The starting design is an antibody Fv modelled against a FeoA domain-containing protein from Proteinivoraceae. All structures and binding effects described here come from computation, not experiment.

Target sequence: MFLSDCKRGDKVEIVDITDNWGRTVVIPFGIVKGSKVICQAVIPNGPVVIKKGQGTIALGYPLASKILVKRRWG

Starting design: VH: EVQLVESGGGLVKPGGSLKLSCAASGFTFSDYRMSWVRQTPEKRLEWVAMIRPYGGNAYYPDSVKGRFTISRDNAKNTLYLQMSSLRSEDTAMYYCARHDDYLTLEYWGQGTLVTVSA VL: DIQMTQSPASQSASLGESVTITCLASQTIKKYVAWYQQKPGKSPQLLIYAADNLADGVPSRFSGSGSGTKFSFKISSLQAEDFVSYYCQQVFNPPWTFGGGTKLEIK

Computed backbone of the complex, before any changes:
Amino acid sequence: MFLSDCKRGDKVEIVDITDNWGRTVVIPFGIVKGSKVICQAVIPNGPVVIKKGQGTIALGYPLASKILVKRRWG
Amino acid sequence: EVQLVESGGGLVKPGGSLKLSCAASGFTFSDYRMSWVRQTPEKRLEWVAMIRPYGGNAYYPDSVKGRFTISRDNAKNTLYLQMSSLRSEDTAMYYCARHDDYLTLEYWGQGTLVTVSA
Amino acid sequence: DIQMTQSPASQSASLGESVTITCLASQTIKKYVAWYQQKPGKSPQLLIYAADNLADGVPSRFSGSGSGTKFSFKISSLQAEDFVSYYCQQVFNPPWTFGGGTKLEIK
């Protein structure tokens, strides 16, 4: 699923960032393939707020719609 | 267990309309991207529509764009395909399918047959 | 649109043999390929996702490989139930196109 598809409370792992420019933008925040994050807030067709460790980042829909994630079940 | 059950197929004349339904059970329907995929009499598989779980965006190939409308009712755990301006080349078995997190089609229904014939 | 050229269209083999089916993508699709099995009168079933990952419950005699444009699907030690049809699909860019299929027949 894409990060733009997630719901509040979803625990996900980054599978791929399909946009090269988007990958460059998120690397300074430690968002890479294998990163584990929690979706904290999602606006339909809008920004996604994620938590990684103690940090929080808001990602716009264009970028969030190009970040492939898998749900973590436990 | 995950179940997807299609219905609403039948015989229709060219230019006609038909609405397909897919009843979903055994999973949280609102969490998943859903697709319709058709298989022609020649056994070719063609993706024909996809809808997001959230935000409601729908996607179509050019072959059906403007004629087919995918929709979902998450309260009823039901996926729909409204088909209009039907052509003979739309004759196929229509499958409802659930995407996994890798966008692959992990679960398929049994299909419902649509025949478009003069 | 990304074309998936699947070969062969049909193949004969004996029980216990191995077979390989190939899909060629018209442009790079990284590892965004799935393989499906379809038994006569049934819907397709997912076997392989992301080029080389077995779906849950799929026997280990099935495997996939490849990246970029060339992808292979292999069945080792063919069982009687394996003589059915197989399809690849790219899930990199819509429209998510399928290969033309391979019918595997017992010799």
């Amino acid at each position: 699923m894409f990060l733009s598809d997630c719901k509040r409370g979803d625990k996900v792992e980054i599978v791929d960032i399909t946009d090269n420019w988007g990958r460059t933008v998120v690397i300074p925040f430690g968002i890479v393939k294998g990163s584990k994050v929690i979706c904290q807030a999602v606006i339909p067709n809008g920004p996604v707020v994620i938590k990684k460790g103690q940090g929080t980042i808001a990602l716009g829909y264009p970028l969030a719609s190009k970040i492939l994630v898998k749900r973590r079940w436990g | 267990e995950v179940q997807l059950v299609e219905s609403g197929g039948g015989l229709v004349k060219p230019g006609g309309s038909l609405k397909l339904s897919c009843a979903a059970s055994g999973f949280t329907f609102s969490d998943y991207r859903m697709s319709w995929v058709r298989q022609t009499p020649e056994k070719r598989l063609e993706w024909v529509a996809m809808i997001r779980p959230y935000g409601g965006n729908a996607y179509y190939p050019d072959s059906v764009k403007g004629r087919f409308t995918i929709s979902r009712d998450n309260a009823k755990n039901t996926l729909y395909l409204q088909m209009s301006s039907l052509r003979s080349e739309d004759t196929a078995m229509y499958y409802c399918a659930r995407h996994d997190d890798y966008l692959t089609l992990e679960y398929w229904g049994q299909g419902t047959l649509v025949t478009v014939s003069a | 649109d990304i074309q998936m050229t699947q070969s062969p269209a049909s193949q004969s083999a004996s029980l216990g043999e191995s077979v390989t089916i190939t899909c060629l993508a018209s442009q790079t699709i990284k590892k965004y390929v799935a393989w499906y099995q379809q038994k006569p009168g049934k819907s397709p079933q997912l076997l392989i996702y992301a080029a080389d990952n077995l779906a849950d419950g799929v026997p280990s005699r099935f495997s996939g490989s490849g990246s970029g444009t060339k992808f292979s699907f292999k069945i080792s030690s063919l069982q009687a139930e394996d003589f059915v049809s197989y399809y690849c699909q790219q899930v990199f860019n819509p429209p998510w196109t399928f290969g033309g299929g391979t019918k595997l027949e017992i010799k």

Numbering is sequential along each chain. Binder residues are marked VH or VL, and unmarked residues are the target's.

The heavy chain supplies most of the interface. In CDR-H1, VH Asp31 forms a salt bridge with Lys7, and VH Arg33 forms one with Asp5. In CDR-H2, VH Arg52 also pairs with Asp5, while VH Tyr54 lies against Lys7, Val42 and Pro44. CDR-H3 spans Met1, Phe2, Val15 and the strand from Leu68 to Arg71, with VH Asp101 paired to Arg71. From CDR-L1, VL Lys30 and VL Tyr32 converge on Asp16.

## Trial 1

VH p.Tyr32Gln + p.Asn57Leu + p.Leu103Phe is expected to be a much weaker binder than the starting design. No reliable binding arrangement emerges, so only the original contacts can be described. VH Tyr32 rests against Arg71, VH Asn57 in CDR-H2 hydrogen-bonds to Asn45, and VH Leu103 sits against Phe2 and Leu68. Losing a ring, losing a polar amide or crowding a hydrophobic patch could each contribute.

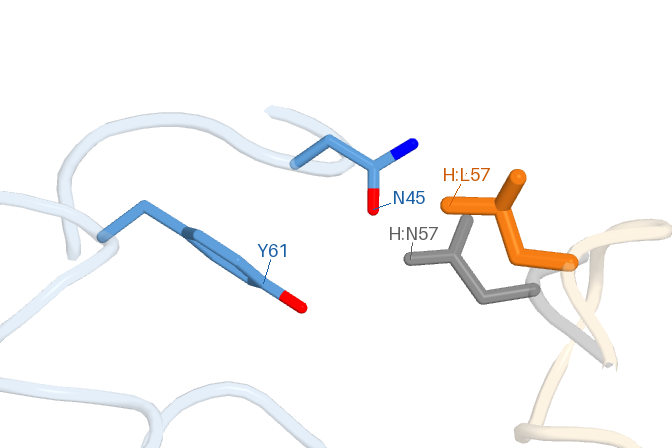
VH p.Asn57Leu on the earlier design's pose near Asn45 and Tyr61, with the old side chain gray, the new one orange and target residues blue. Dashes in these pictures mark polar contacts in a single prediction; the text counts only contacts that most of the models share.

## Trial 2

With VH p.Asp31Ala + p.Arg33Asp + p.Asp101Ser + p.Leu103Ile, predicted affinity decreases sharply, and the complex cannot be modelled with confidence. The substitutions remove the charges that pair with Lys7, Asp5 and Arg71, and VH Asp33 would put an acid beside Asp5. Lost charge complementarity is a plausible cause, although isoleucine may also fit Phe2 and Leu68 less well.

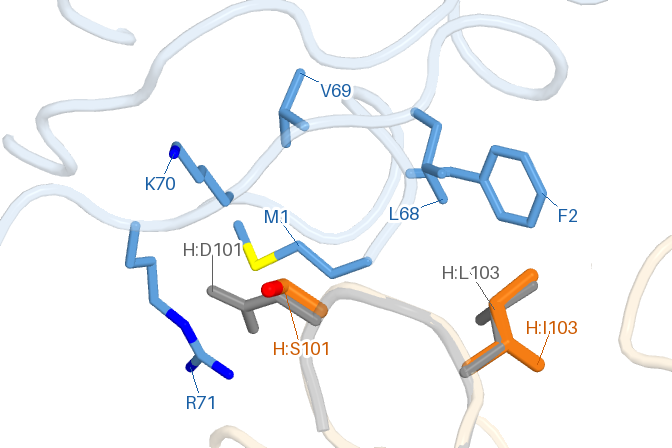
VH p.Asp101Ser + p.Leu103Ile on the earlier design's pose, with Met1, Phe2, Leu68 and Arg71.

## Trial 3

VH p.Tyr32Phe + VL p.Asn53Lys ranks higher and becomes the best design so far. VH Phe32 lies against Arg71 just as tyrosine does, suggesting that this contact needs no hydroxyl. Neither side chain at VL position 53, in CDR-L2, keeps a stable contact with the target. The contacts do not explain the gain, and neither substitution can be credited alone.

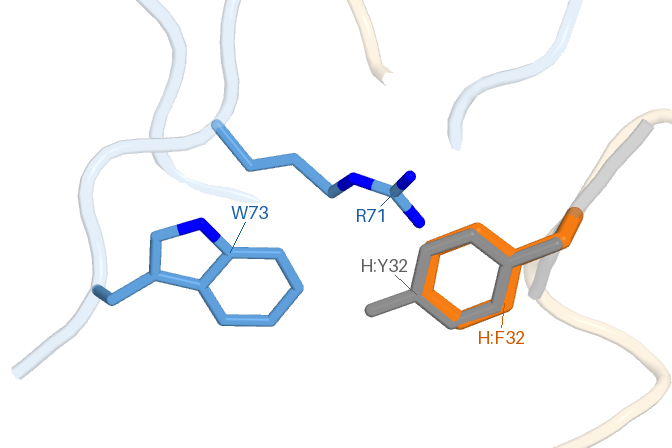
VH p.Tyr32Phe beside Arg71 and Trp73.

## Trial 4

VH p.Asn57Gln + p.Asp101Asn is expected to hurt badly, leaving the binding mode uncertain. VH Asp101 hydrogen-bonds to the backbones of Met1 and Arg71 and forms a salt bridge with the Arg71 side chain. Asparagine has a similar shape but lacks the charge for that bridge. This is a likely explanation, though the longer VH Gln57 could also disturb the hydrogen bond to Asn45.

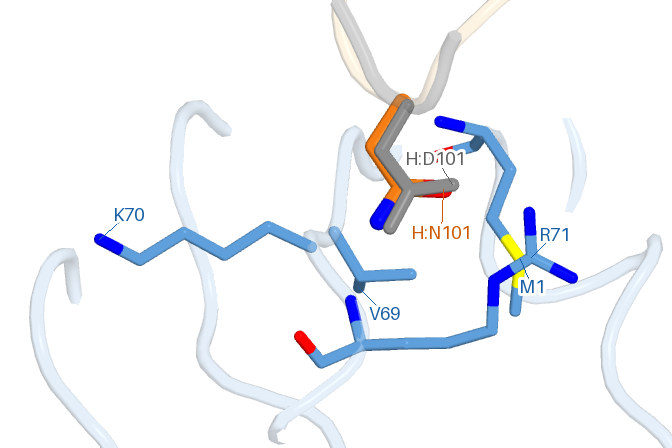
VH p.Asp101Asn on the earlier design's pose, with Met1, Lys70 and Arg71.

## Trial 5

Computed binding goes down steeply for VH p.Arg33Lys + p.Tyr54Met + p.Asp101Leu + p.Tyr102Ser, whose placement on the target is unresolved. Lysine keeps the charge facing Asp5 but lacks arginine's flat guanidinium group. Methionine cannot reproduce the hydrogen bonding of VH Tyr54 to the Ser4 and Cys6 backbone in the best design so far. In CDR-H3, the acid facing Arg71 and the ring covering Val15 and Lys70 both disappear. These effects cannot be separated.

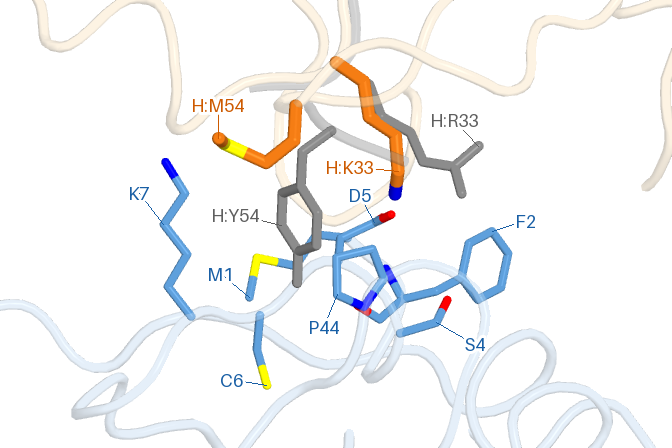
VH p.Tyr54Met + p.Arg33Lys on the earlier design's pose, with Phe2, Ser4, Asp5, Cys6 and Lys7.

## Trial 6

VH p.Ser30Gln + p.Arg52Leu + p.Gly55Gln + p.Tyr102Glu ranks far lower and yields no dependable model of the complex. VH Arg52 pairs with Asp5, hydrogen-bonds to Asn45 and the Ser4 backbone, and leans on Tyr61. Leucine can supply none of the polar interactions. The other substitutions add bulk where VH Ser30 meets Lys7 and VH Gly55 meets Asn45, and put an acid near hydrophobic Val15. Any of these may contribute.

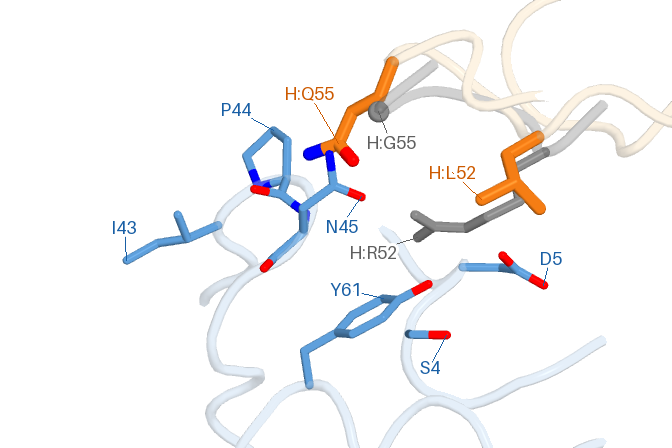
VH p.Arg52Leu + p.Gly55Gln on the earlier design's pose, with Ser4, Asp5, Asn45 and Tyr61.

## Trial 7

For VH p.Ser30Asn + p.Asp101Tyr + VL p.Tyr32Leu, predicted affinity decreases greatly, and no convincing arrangement is found. A bulky neutral ring replaces the acid between Met1 and Arg71, while VL Leu32 cannot preserve the hydrogen bond to Asp16. Both chains thus give up polar partners for charged target residues, which may explain the result. VH Asn30 could also alter the contact with Lys7.

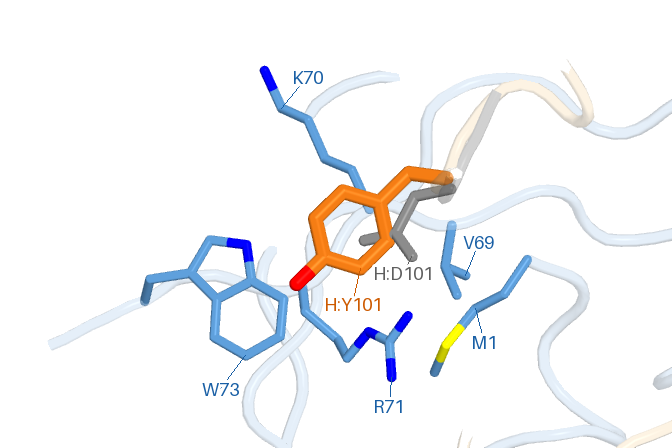
VH p.Asp101Tyr on the earlier design's pose, with Met1, Lys70, Arg71 and Trp73.

## Trial 8

VH p.Tyr54Arg is expected to be a stronger binder and is carried forward. Tyrosine hydrogen-bonds to the backbone at Ser4 and Cys6 and reaches across to Val42 and Pro44. Arginine instead bonds to the backbone at Asp5 and Cys6 and stays against Lys7. Hydrogen bonds from VH Ser30 to Lys7 and from VH Gly55 to Asn45 are lost, so the gain does not come from a broader interface. The guanidinium group may simply suit the exposed backbone carbonyls better.

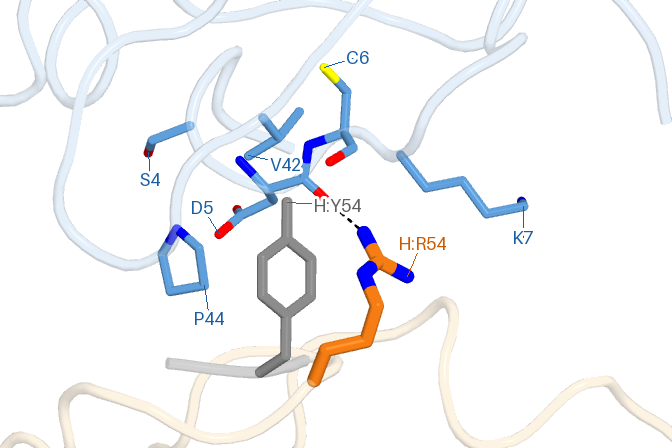
VH p.Tyr54Arg with Ser4, Asp5, Cys6, Lys7, Val42 and Pro44.

## Trial 9

VH p.Arg33Asn is expected to hurt. The shorter, neutral side chain makes a hydrogen bond to Asp5 in place of the salt bridge and no longer reaches Phe2. VH Arg52 also loses its hydrogen bond to Asn45. This isolated substitution suggests that both length and positive charge are useful here.

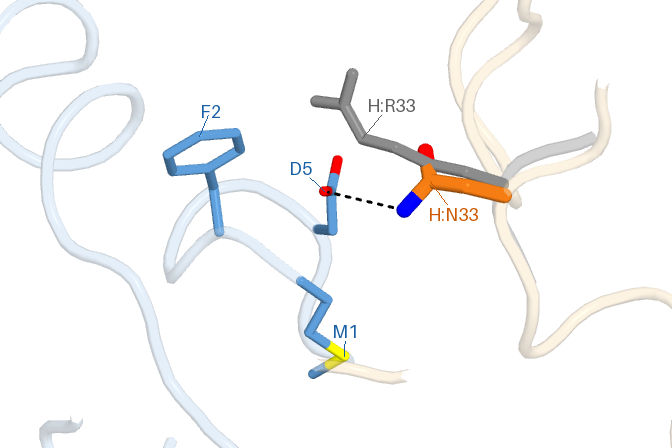
VH p.Arg33Asn with Met1, Phe2 and Asp5.

## Trial 10

With VH p.Tyr102Pro, computed binding goes down markedly, and the model no longer settles on a binding mode. The tyrosine ring covers Val15 and Lys70, a surface that proline is probably too short to span. Proline also restricts the backbone and could distort CDR-H3 between VH Asp101 and VH Leu103.

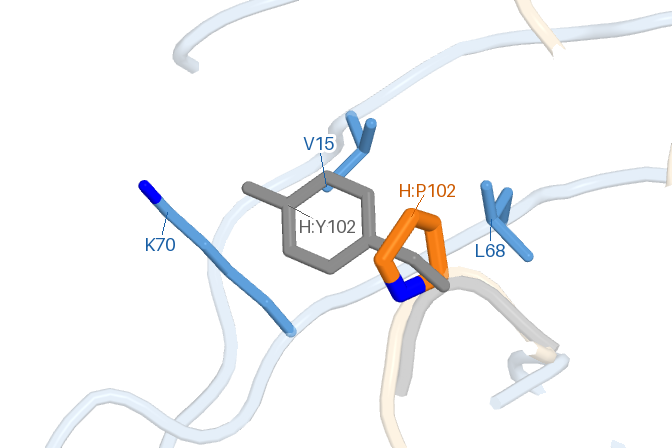
VH p.Tyr102Pro on the earlier design's pose, with Val15, Leu68 and Lys70.

## Trial 11

VH p.Phe32Val + p.Pro53Glu + p.Asp100Thr + VL p.Tyr32Phe ranks much lower, with no trustworthy placement on the target. The variant removes the ring beside Arg71 and the hydroxyl that bonds to Asp16. It also replaces the proline resting against Asp5 with a potentially repulsive acid. VH Asp100 only grazes Met1, but could help shape CDR-H3. No single cause can be assigned.

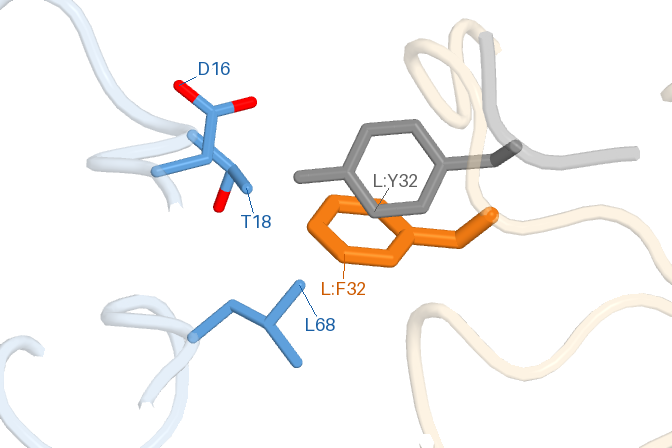
VL p.Tyr32Phe with Asp16, Thr18 and Leu68.

## Trial 12

VH p.Asn57Lys leaves predicted affinity essentially unchanged and is not retained. In the best design so far, VH Asn57 only brushes Asn45 and Tyr61, and lysine makes no persistent contact. The position therefore appears peripheral in this background.

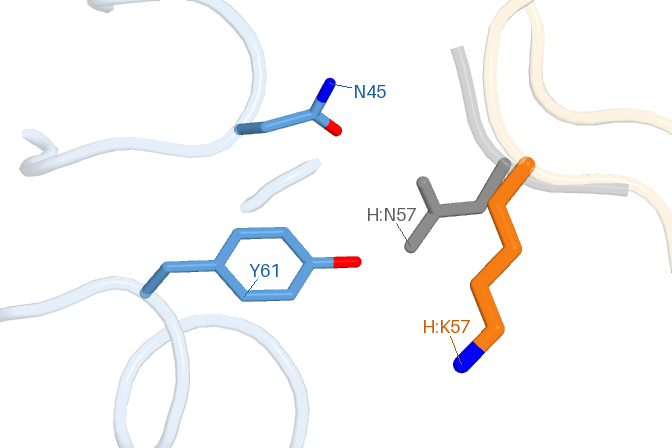
VH p.Asn57Lys near Asn45 and Tyr61.

## Trial 13

Predicted affinity increases with VH p.Phe32Tyr + VL p.Lys30Arg + p.Tyr32His, which becomes the best design so far. VL Arg30 keeps the salt bridge to Asp16 and lies more closely against it, although it remains near the like-charged Arg23. VL His32 preserves the hydrogen bond to Asp16 but gives up Leu68. The restored VH Tyr32 still rests on Arg71. Elsewhere, VL Phe92 gains contact with Thr18, and VH Asp101 fits more snugly against Arg71. A better fit around Asp16 may contribute, but the substitutions are not tested separately.

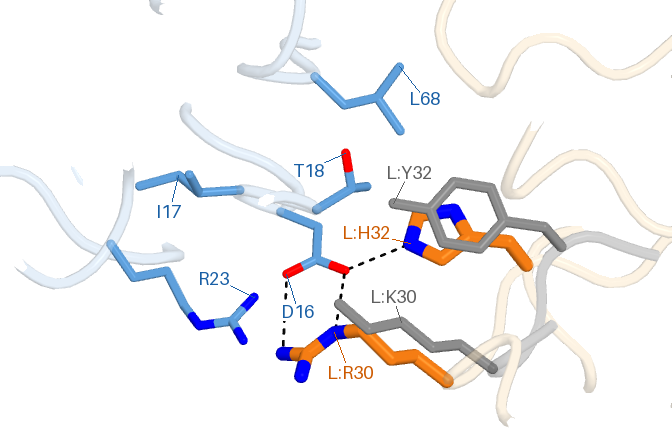
VL p.Lys30Arg + p.Tyr32His with Asp16, Thr18, Arg23 and Leu68.

## Trial 14

VH p.Asp31Thr + p.Arg52Tyr is expected to be a far weaker binder, and its position on the target is uncertain. Both substitutions remove a charged partner, VH Asp31 for Lys7 and VH Arg52 for Asp5. A rigid tyrosine is also unlikely to reproduce arginine's hydrogen bonds to Ser4 and Asn45. Either change could be responsible.

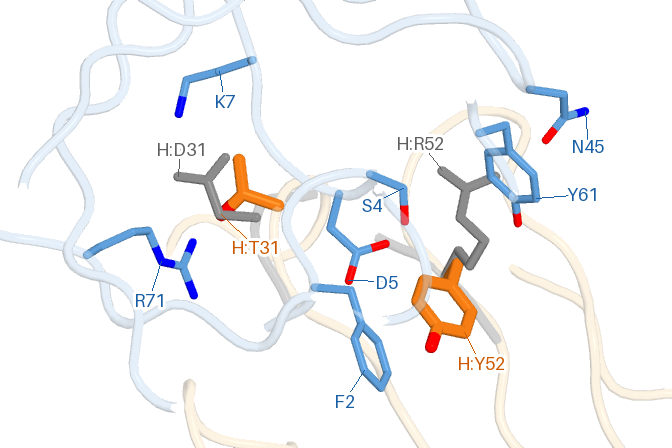
VH p.Arg52Tyr + p.Asp31Thr on the earlier design's pose, with Ser4, Asp5, Lys7, Asn45 and Arg71.

## Trial 15

VH p.Ser30Asp + p.Asp31Ser + p.Tyr32Trp + VL p.Trp96Tyr is expected to help and is retained. The salt bridge to Lys7 moves to VH Asp30, where serine had ceased to make a lasting contact. VH Ser31 hydrogen-bonds to Lys7 and keeps the backbone bond to Arg71. The larger ring of VH Trp32 reaches Trp73 as well as Arg71, and VH Arg54 gains contact with Lys7. In CDR-L3, VL Tyr96 lightly meets Phe2, whereas tryptophan has no stable contact. The benefit belongs to the set, but it suggests that the acid facing Lys7 can occupy either position.

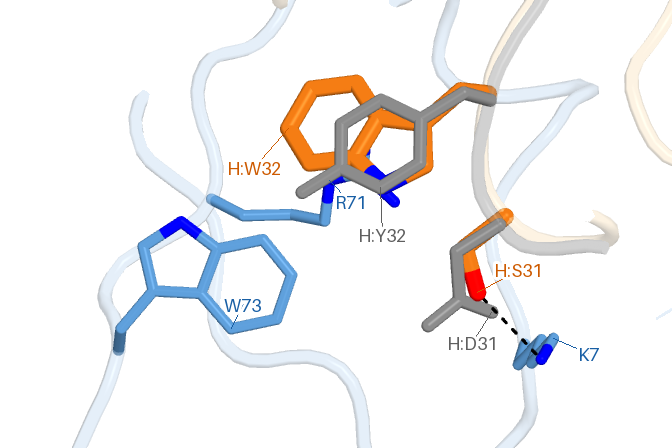
VH p.Asp31Ser + p.Tyr32Trp with Lys7, Arg71 and Trp73.

## Final design and target preferences

The trial 15 design is the best overall. It ranks far higher than the start and has a confidently predicted interface. Its net substitutions are VH p.Ser30Asp + p.Asp31Ser + p.Tyr32Trp + p.Tyr54Arg + VL p.Lys30Arg + p.Tyr32His + p.Asn53Lys + p.Trp96Tyr.

Final design: VH: EVQLVESGGGLVKPGGSLKLSCAASGFTFDSWRMSWVRQTPEKRLEWVAMIRPRGGNAYYPDSVKGRFTISRDNAKNTLYLQMSSLRSEDTAMYYCARHDDYLTLEYWGQGTLVTVSA VL: DIQMTQSPASQSASLGESVTITCLASQTIRKHVAWYQQKPGKSPQLLIYAADKLADGVPSRFSGSGSGTKFSFKISSLQAEDFVSYYCQQVFNPPYTFGGGTKLEIK

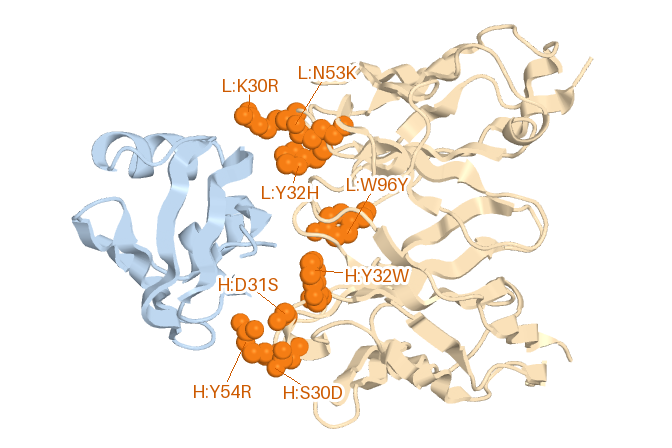
The final complex, with the target pale blue, the binder pale orange and side chains that differ from the start as orange spheres.

The predictions favor matching the target's exposed charges. Asp5 takes arginines at VH positions 33 and 52, with VH Arg54 bonding to the nearby backbone. Lys7 takes an acid at VH position 30 or 31, Arg71 takes VH Asp101, and Asp16 takes a basic residue at VL position 30 with a hydrogen-bonding ring at VL position 32. Between these pairs, the favored designs have an aromatic at VH position 32 against Arg71, VH Tyr102 over Val15 and Lys70, and VH Leu103 against Phe2 and Leu68.

The clearest changes to avoid are proline at VH position 102 and a short, neutral replacement for VH Arg33, each tested alone. Every variant replacing VH Arg52 or VH Asp101 also ranks far lower, although always alongside other substitutions, so the predictions favor leaving both in place.